Substitutions in a minibinder against a sarcosine oxidase gamma subunit

The target is a sarcosine oxidase subunit gamma family protein from Pseudomonadota, possibly a single domain of it.

Target sequence: MPEQILTVLPAATRLSLRGGSEVVDAADAAFGLTLPRAACRASTAGDRAALWLGPDEWLLVVPEGEETALVARLEAALANTPHAVVDISHRQVAFAISGPEAEAVLNTGCPLDLSPEAFPVGMCTRTILGKCQIVLWRTAPDTFRVEVWRSFAAYVRQFLHEAALEFHV

Starting binder sequence: MSEIYRLAEEYYQLVEDNGISFEEELTDEQYELVFDFIDENPDGLKEVAAYYGFSEFESKKDAADFYHDLFSFLYQLMQ

Backbone model:
């Protein structure tokens, strides 16, 4: 079995941003990327990403070590606007799952239609994998990013490892 | 019957009474409340952790993080 189907991704700065349309309009410049307004879409610029997770919620992902500066910039930009910015960098771990079997492996525990038509590159959503919640994002035609709370990372890793074994016959 | 529902209800009452957020990191004072909850429910919570493959945690903080995350997840399912 190729061990490259499932990879633990490096640590990252992760912020949860909540608020209405006025929060998003003000956050673009401070974050350095136009946040997605369309449902279930991710936007990227270089190694920065913003994921729409709900009408008032975005996940912001950037390289490790930027959390303090980024929180400060966002709080300054949003000082007069109802909002929440929460550093969740330590709460989550990310995996990449890739290859021609990635959709099938995920579907052993994820109920979504993961075909490219239903879940194209750039789509992301909060969903279920087995017994826990994940954020699922298709980053390339054969690659998904899986964000999971650190407390469930071992469960997800083992689940996906075992599921991948079913497809290596 | 699993007592997980009763444990969840007790936890949600703790969360409501103390203004604990499922979205923000627990404060040190909030960790102490969750530690107390764990100490008061050792057998039931140990069984829940075992279902996820955890026989023990490396620290009380790790245990608290796990249970907080689990009950947050169950809360979302119940909405």
């Amino acid at each position: 079995m190729p061990e490259q189907i499932l990879t633990v991704l490096p640590a990252a700065t992760r912020l949860s941003l909540r608020g209405g349309s006025e929060v998003v309009d003000a956050a673009d410049a401070a974050f350095g990327l136009t946040l997605p307004r369309a449902a279930c879409r991710a936007s990227t610029a270089g190694d920065r990403a913003a994921l729409w997770l709900g009408p008032d919620e975005w996940l912001l992902v950037v390289p490790e070590g930027e959390e303090t500066a980024l929180v400060a910039r966002l709080e300054a930009a949003l000082a007069n606007t109802p909002h929440a910015v929460v550093d969740i960098s330590h709460r989550q771990v990310a995996f990449a799952i890739s290859g021609p079997e990635a959709e099938a492996v995920l579907n052993t525990g994820c109920p979504l239609d993961l075909s490219p038509e239903a879940f194209p590159v750039g789509m992301c959503t909060r969903t279920i994998l087995g017994k826990c919640q994940i954020v699922l994002w298709r980053t390339a035609p054969d690659t998904f990013r899986v964000e999971v709370w650190r407390s469930f990372a071992a469960y997800v890793r083992q689940f996906l490892h075992e599921a991948a074994l079913e497809f290596h016959v | 019957m699993s007592e997980i529902y009763r444990l969840a209800e007790e936890y949600y009452q703790l969360v409501e009474d103390n203004g604990i957020s499922f979205e923000e990191e627990l404060t040190d004072e909030q960790y102490e409340l969750v530690f107390d909850f764990i100490d008061e429910n050792p057998d039931g919570l140990k069984e829940v952790a075992a279902y996820y493959g955890f026989s023990e945690f490396e620290s009380k903080k790790d245990a608290a993080d796990f249970y907080h995350d689990l009950f947050s997840f169950l809360y979302q399912l119940m909405q």

All structures and binding effects described here came from computation, not measurement.

1. The first variant made F66T in the binder's fourth helix. The starting design had no reliable placement on the target, so F66 had no known partners. The threonine form was predicted to perform worse and was dropped. It too lacked a reliable placement, leaving no contacts to explain the result.

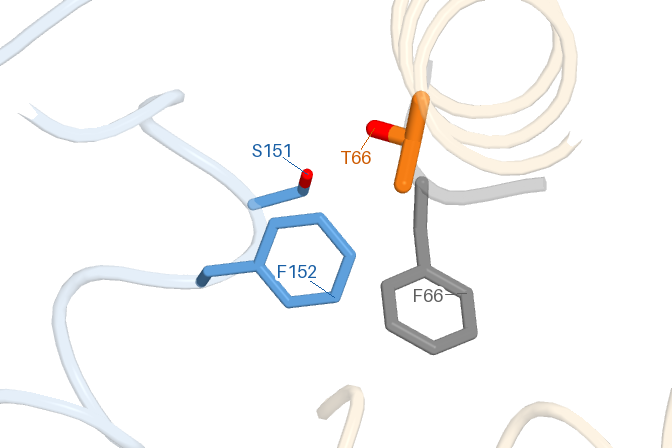
F66T near target S151 and F152, with the old side chain gray, the new one orange and target residues blue. The close-ups each come from a single predicted structure, whose polar contacts are dashed; only those that persist from model to model count as bonds in the text.

2. L70A shortened another residue of that helix, likewise without known partners. Adding it was predicted to tighten binding, and it became the best design so far. The binder now settled on the target, with A70 grazing target F152. The smaller side chain may have let the helix approach that aromatic ring.

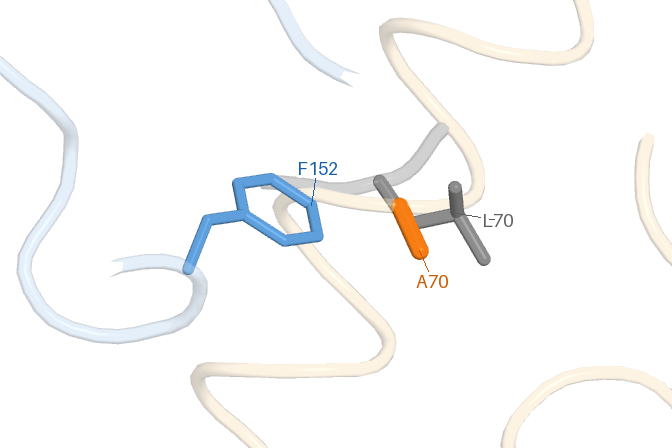
L70A beside target F152.

3. F66N replaced a ring that now rested against target S151 and F152. Compared with the best design so far, its predicted binding was judged worse, and F66 stayed. The complex became uncertain. Threonine and asparagine had both fared poorly, suggesting that this position needed a larger, nonpolar side chain.

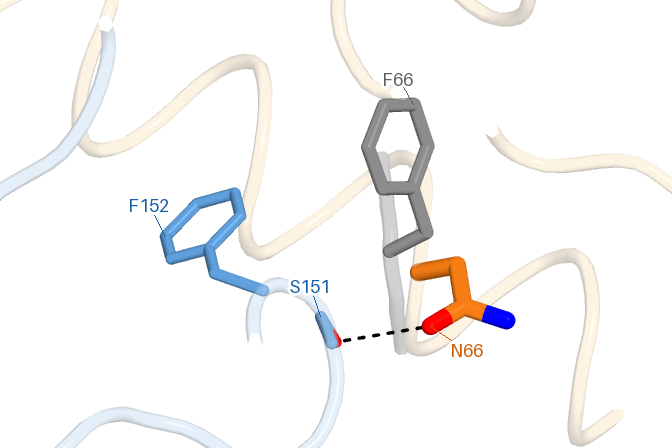
F66N with target S151 and F152.

4. E23K reversed a binder loop charge that paired with target R18 but lay near target E57, while A70E put an acid beside target F152. Predicted affinity turned out far lower, and both were discarded. No dependable complex emerged. Lysine may have repelled the arginine, or glutamate may have crowded the ring.

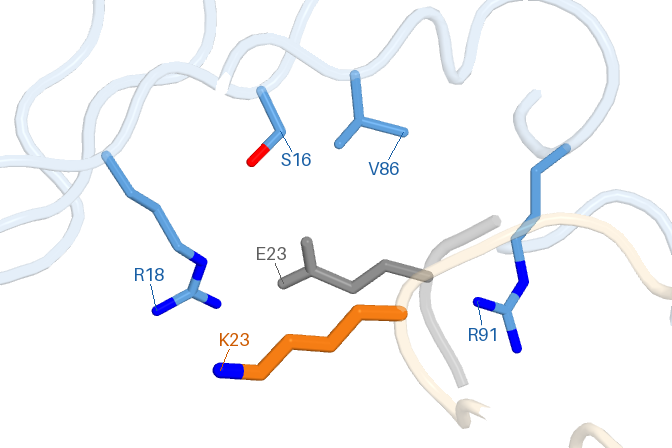
E23K laid onto the earlier design's pose, with target S16, R18, V86 and R91.

5. F54V shrank a loop residue lying against target A154, and D69N neutralized a fourth-helix aspartate. D69 had formed a salt bridge with target R91, hydrogen-bonded to target S151 and nestled against target W149 and F152. The modelled interface became much weaker, so neither was kept. The binder lost its defined position, plausibly because asparagine cannot form a salt bridge, though F54V may have contributed.

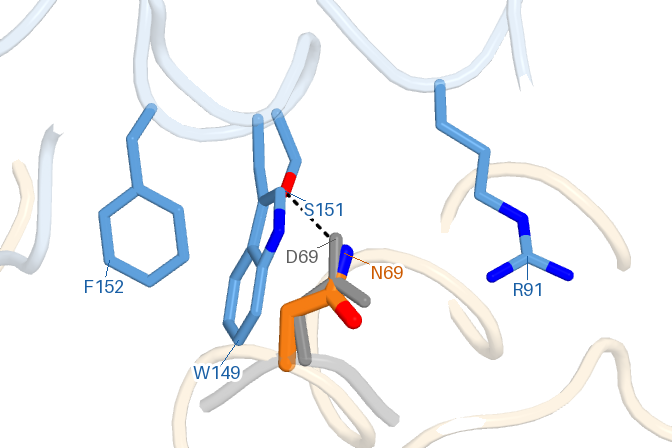
D69N among target R91, W149, S151 and F152.

6. F54L and F66L exchanged the binder rings touching target A154 and target S151 and F152, respectively, for leucines. This form was predicted to outperform the best design so far and replaced it. L66 kept both partners, while L54 only brushed target S151 and A154. Binder Y52 gained contact with target Y155, and binder F73 with target K131, so slimmer nonpolar residues perhaps let their neighbours seat better.

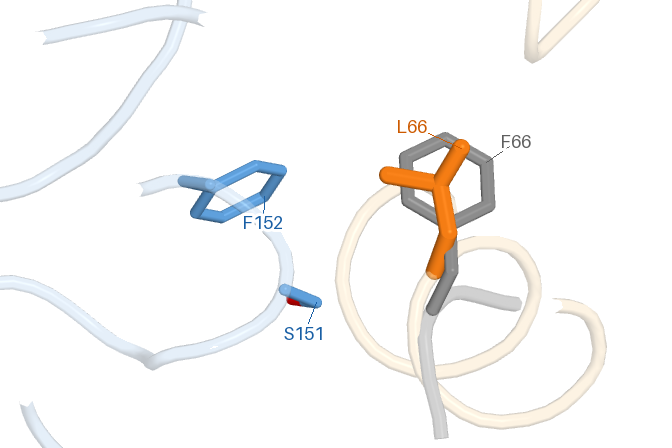
F66L against target S151 and F152.

7. E47L in the third helix and L77Q in the fourth changed residues with no lasting hold on the target. Adding them was expected to weaken binding greatly, and the variant was set aside. It could not be placed reliably, and no direct contact explained why.

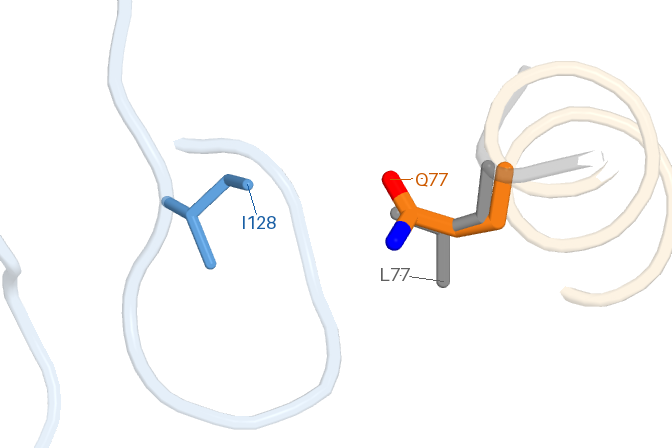
L77Q overlaid on the earlier design's pose, near target I128.

8. This variant combined E23L, E24N, Y52Q and D69A. Binder E23 and D69 had formed salt bridges with target R18 and R91, respectively, and E24 had skimmed target V86 and R91. Y52 had hydrogen-bonded to the backbone of target K131 and leaned on target F152 and Y155. Predicted binding was judged far worse, and all were rejected. The complex was unresolved, probably reflecting the combined loss of charge pairing and aromatic packing.

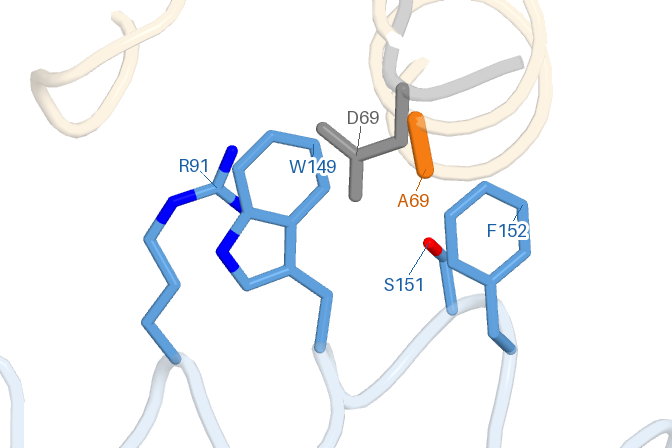
D69A on the earlier design's pose, with target R91, W149, S151 and F152.

9. D65E lengthened a fourth-helix acid that grazed target S151, and L66F restored the ring where leucine met target S151 and F152. Computed affinity turned out lower, so the pair was dropped. E65 gained salt bridges to target R91 and R150 and a backbone hydrogen bond to target S151, but F66 missed target F152. Poorer nonpolar packing may have outweighed the new charge pairs.

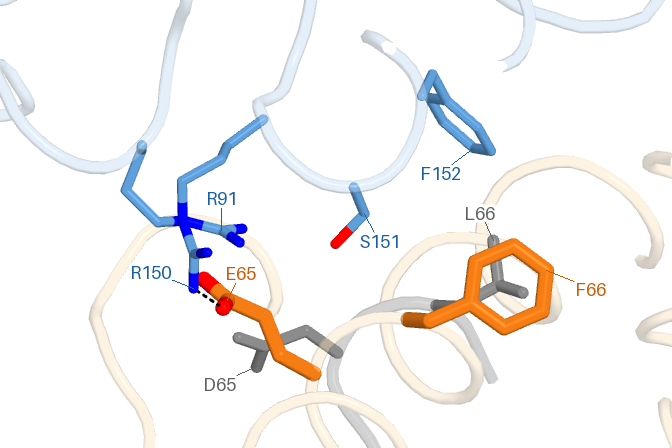
L66F and D65E with target R91, R150, S151 and F152.

10. E47L was tried alone, at a position without a persistent target partner. The interface was predicted to become much weaker, and E47 was retained. Again the binder found no clear position, so this substitution could have accounted for variant 7. The glutamate might support the binder's fold or overall charge, but the contacts offered no explanation.

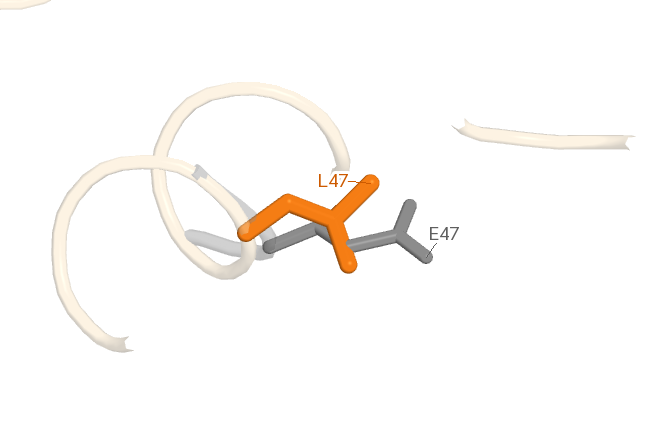
E47L superposed on the earlier design's pose, with no target residue close enough to draw.

11. F22W, D65E, Q76E and L77Q came together. In the binder's loop, F22 had made a backbone hydrogen bond with target R91. D65 and Q76 had lightly touched target S151 and Q133, respectively, while L77 had no regular partner. This form was predicted to perform better, and all four were carried forward. E65 brushed target H90 and R150, and the other new residues made no lasting contact. The binder shifted, bringing its D62 and L66 to target R150 while losing, among other contacts, the bridge from its E23 to target R18. Salt bridging by D62 may have helped, but no substitution could be credited alone.

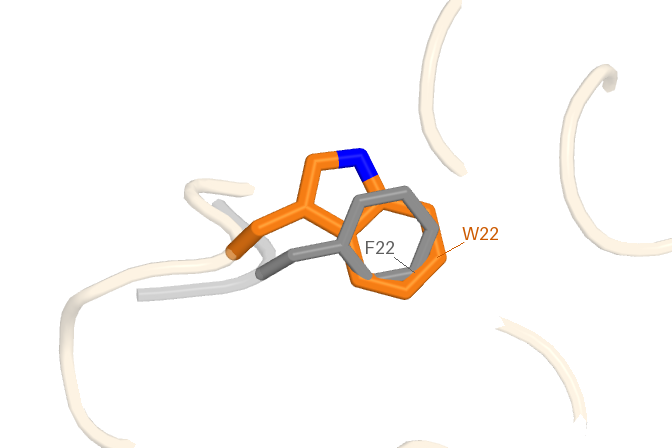
F22W with the old binder laid onto the new pose and no target residue within drawing range.

12. W22F, L33I, E47L and S55E altered binder loop and helix positions that all lacked stable target contacts. Together they were expected to make binding much weaker, and none was kept. No trustworthy complex formed. E47L was the likeliest cause, given its effect alone.

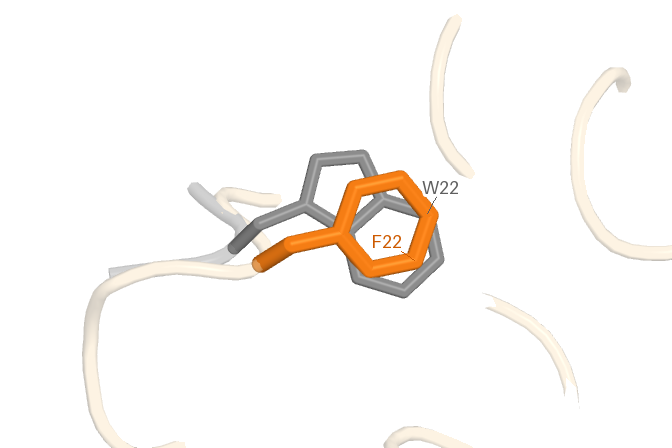
W22F laid onto the earlier design's pose, with no target residue near enough to show.

13. Next came E23A, L54I, E65Q and D69A. Binder E23 was now unengaged, L54 lay against target S151, E65 skimmed target H90 and R150, and D69 held target R91 and W149. Predicted binding was judged far worse, and the variant was discarded. Its placement was uncertain. Removing acids opposite an arginine-rich surface was a plausible cause, and every variant replacing D69 had fared badly, though always with other substitutions.

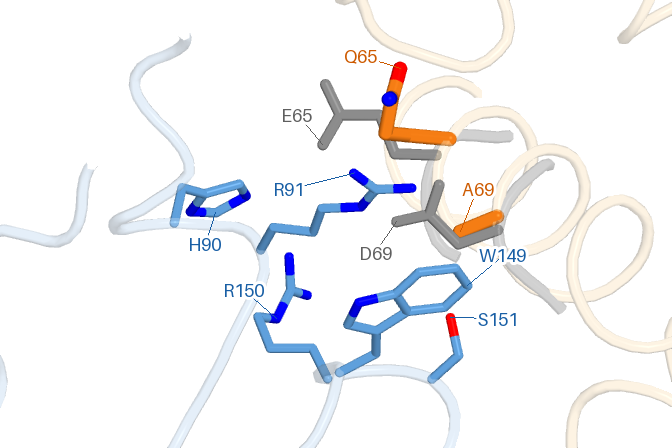
D69A and E65Q on the earlier design's pose, with target H90, R91, W149, R150 and S151.

14. L54I changed the branching of the side chain against target S151, and E65K reversed the charge near target H90 and R150. Modelled affinity turned out far lower, so neither was adopted. The binder had no settled position. Repulsion between lysine and arginine seemed likely, although isoleucine might also have strained the loop.

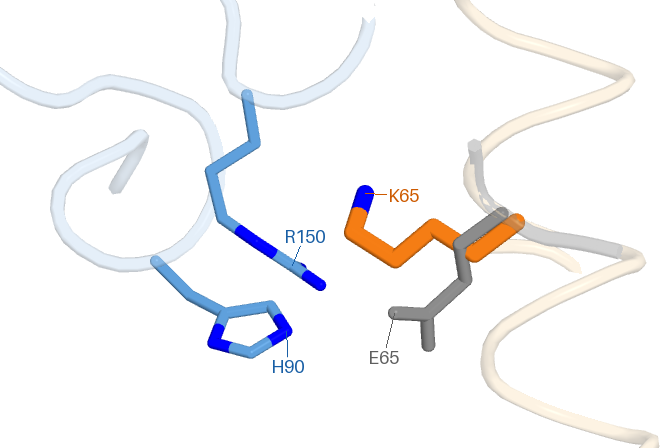
E65K overlaid on the earlier design's pose, beside target H90 and R150.

15. E65R put another base near target H90 and R150, while F73Y added a hydroxyl to a fourth-helix ring lying against target C132, Q133 and F152. The predicted interface became much weaker, and both were rejected. No reliable complex remained. Charge repulsion again fitted, but burying the hydroxyl could also have been costly.

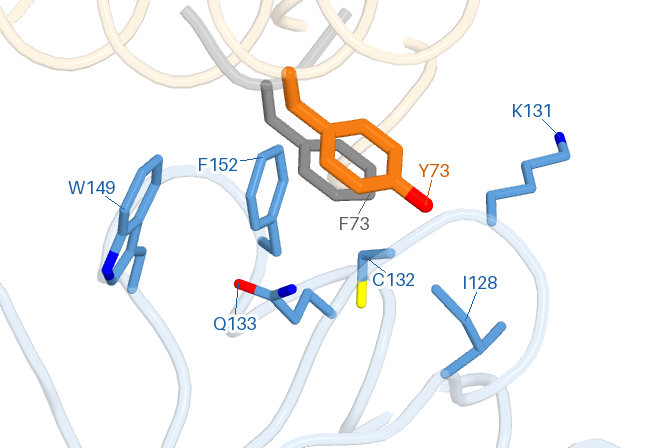
F73Y on the earlier design's pose, among target I128, K131, C132, Q133, W149 and F152.

16. A50D in the third helix and L74I in the fourth replaced residues that did not consistently reach the target. This form was predicted to beat the best design so far and took its place. Neither new residue engaged the target, but the binder moved. Its W22 backbone bonded to target R91 and its E23 to target S16 and R18, while its L54 left target S151 and its D62 and L66 left target R150. The benefit was presumably indirect.

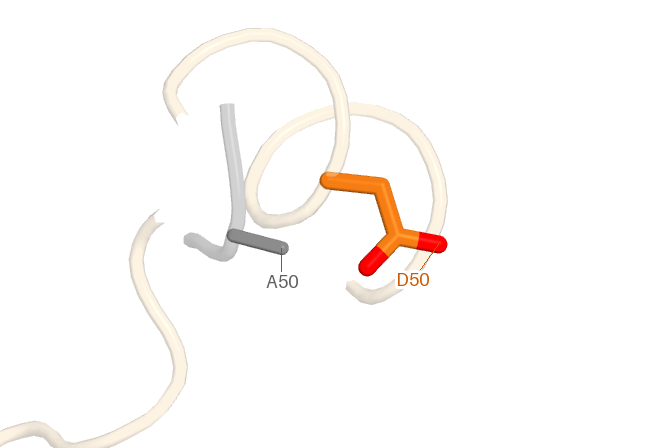
A50D, with no target residue close enough to draw.

17. A49L and Y67F made the same two helices more hydrophobic at positions without lasting target contacts. Adding them was expected to tighten binding, and both were kept. Neither took up a target partner, yet binder G53 gained a backbone hydrogen bond to target Q158, and binder L54 met target Y155. Altered internal packing may have repositioned that loop.

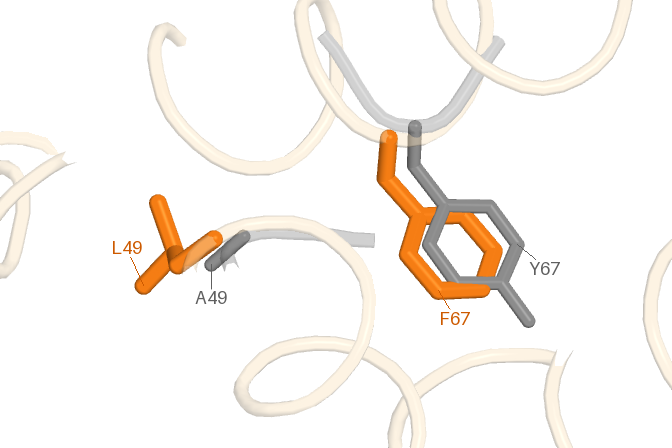
A49L and Y67F, with no target residue within drawing range.

18. E24Q neutralized a loop residue that touched target V86 and made a backbone hydrogen bond with target R91. E65D shortened the acid that lay against target S151 and formed a salt bridge with target R150. Predicted binding was judged about equivalent, so the best design so far stood. Q24 kept only target V86, D65 merely grazed target S151, and binder E23 neared the like-charged target E57. The lost bonds apparently mattered little.

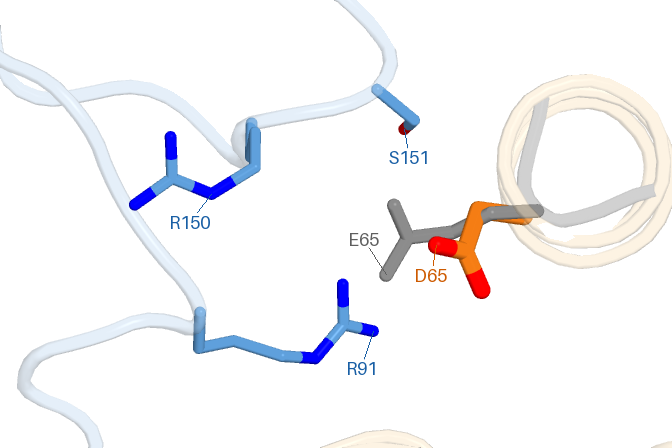
E65D with target R91, R150 and S151.

The best design overall was variant 17, carrying F22W, A49L, A50D, F54L, D65E, F66L, Y67F, L70A, L74I, Q76E and L77Q. It was predicted to bind far better than the start, through a confidently modelled interface.

Final binder sequence: MSEIYRLAEEYYQLVEDNGISWEEELTDEQYELVFDFIDENPDGLKEVLDYYGLSEFESKKDAAELFHDAFSFIYEQMQ

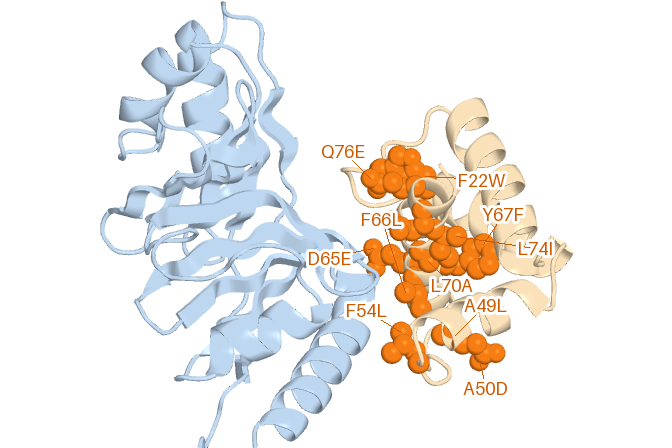
The whole final complex, with the target pale blue, the binder pale orange and side chains that differ from the start as orange spheres.

The predictions favored acids facing the target's arginines: binder E23 at target R18, D69 at target R91, and E25 and E65 at target R150. Aspartate also seemed acceptable at binder position 65. The backbone of binder residues 22 to 24 supplied hydrogen bonds to target R91, and binder E76 bonded to target Q133.

Beside these, the models favored compact nonpolar residues, with binder L66 and a small A70 at target F152, and binder L54 at target A154 and Y155. Aromatic binder residues covered the adjoining surface, with Y51, Y52 and F73 around target K131, and F73 reaching target I128 and C132.

The predictions argued against threonine or asparagine at binder position 66 and leucine at 47. Less certainly, since these substitutions never came alone, they disfavored bases at 23 or 65, loss of the acid at 69, valine or isoleucine at 54, glutamate at 70 and tyrosine at 73.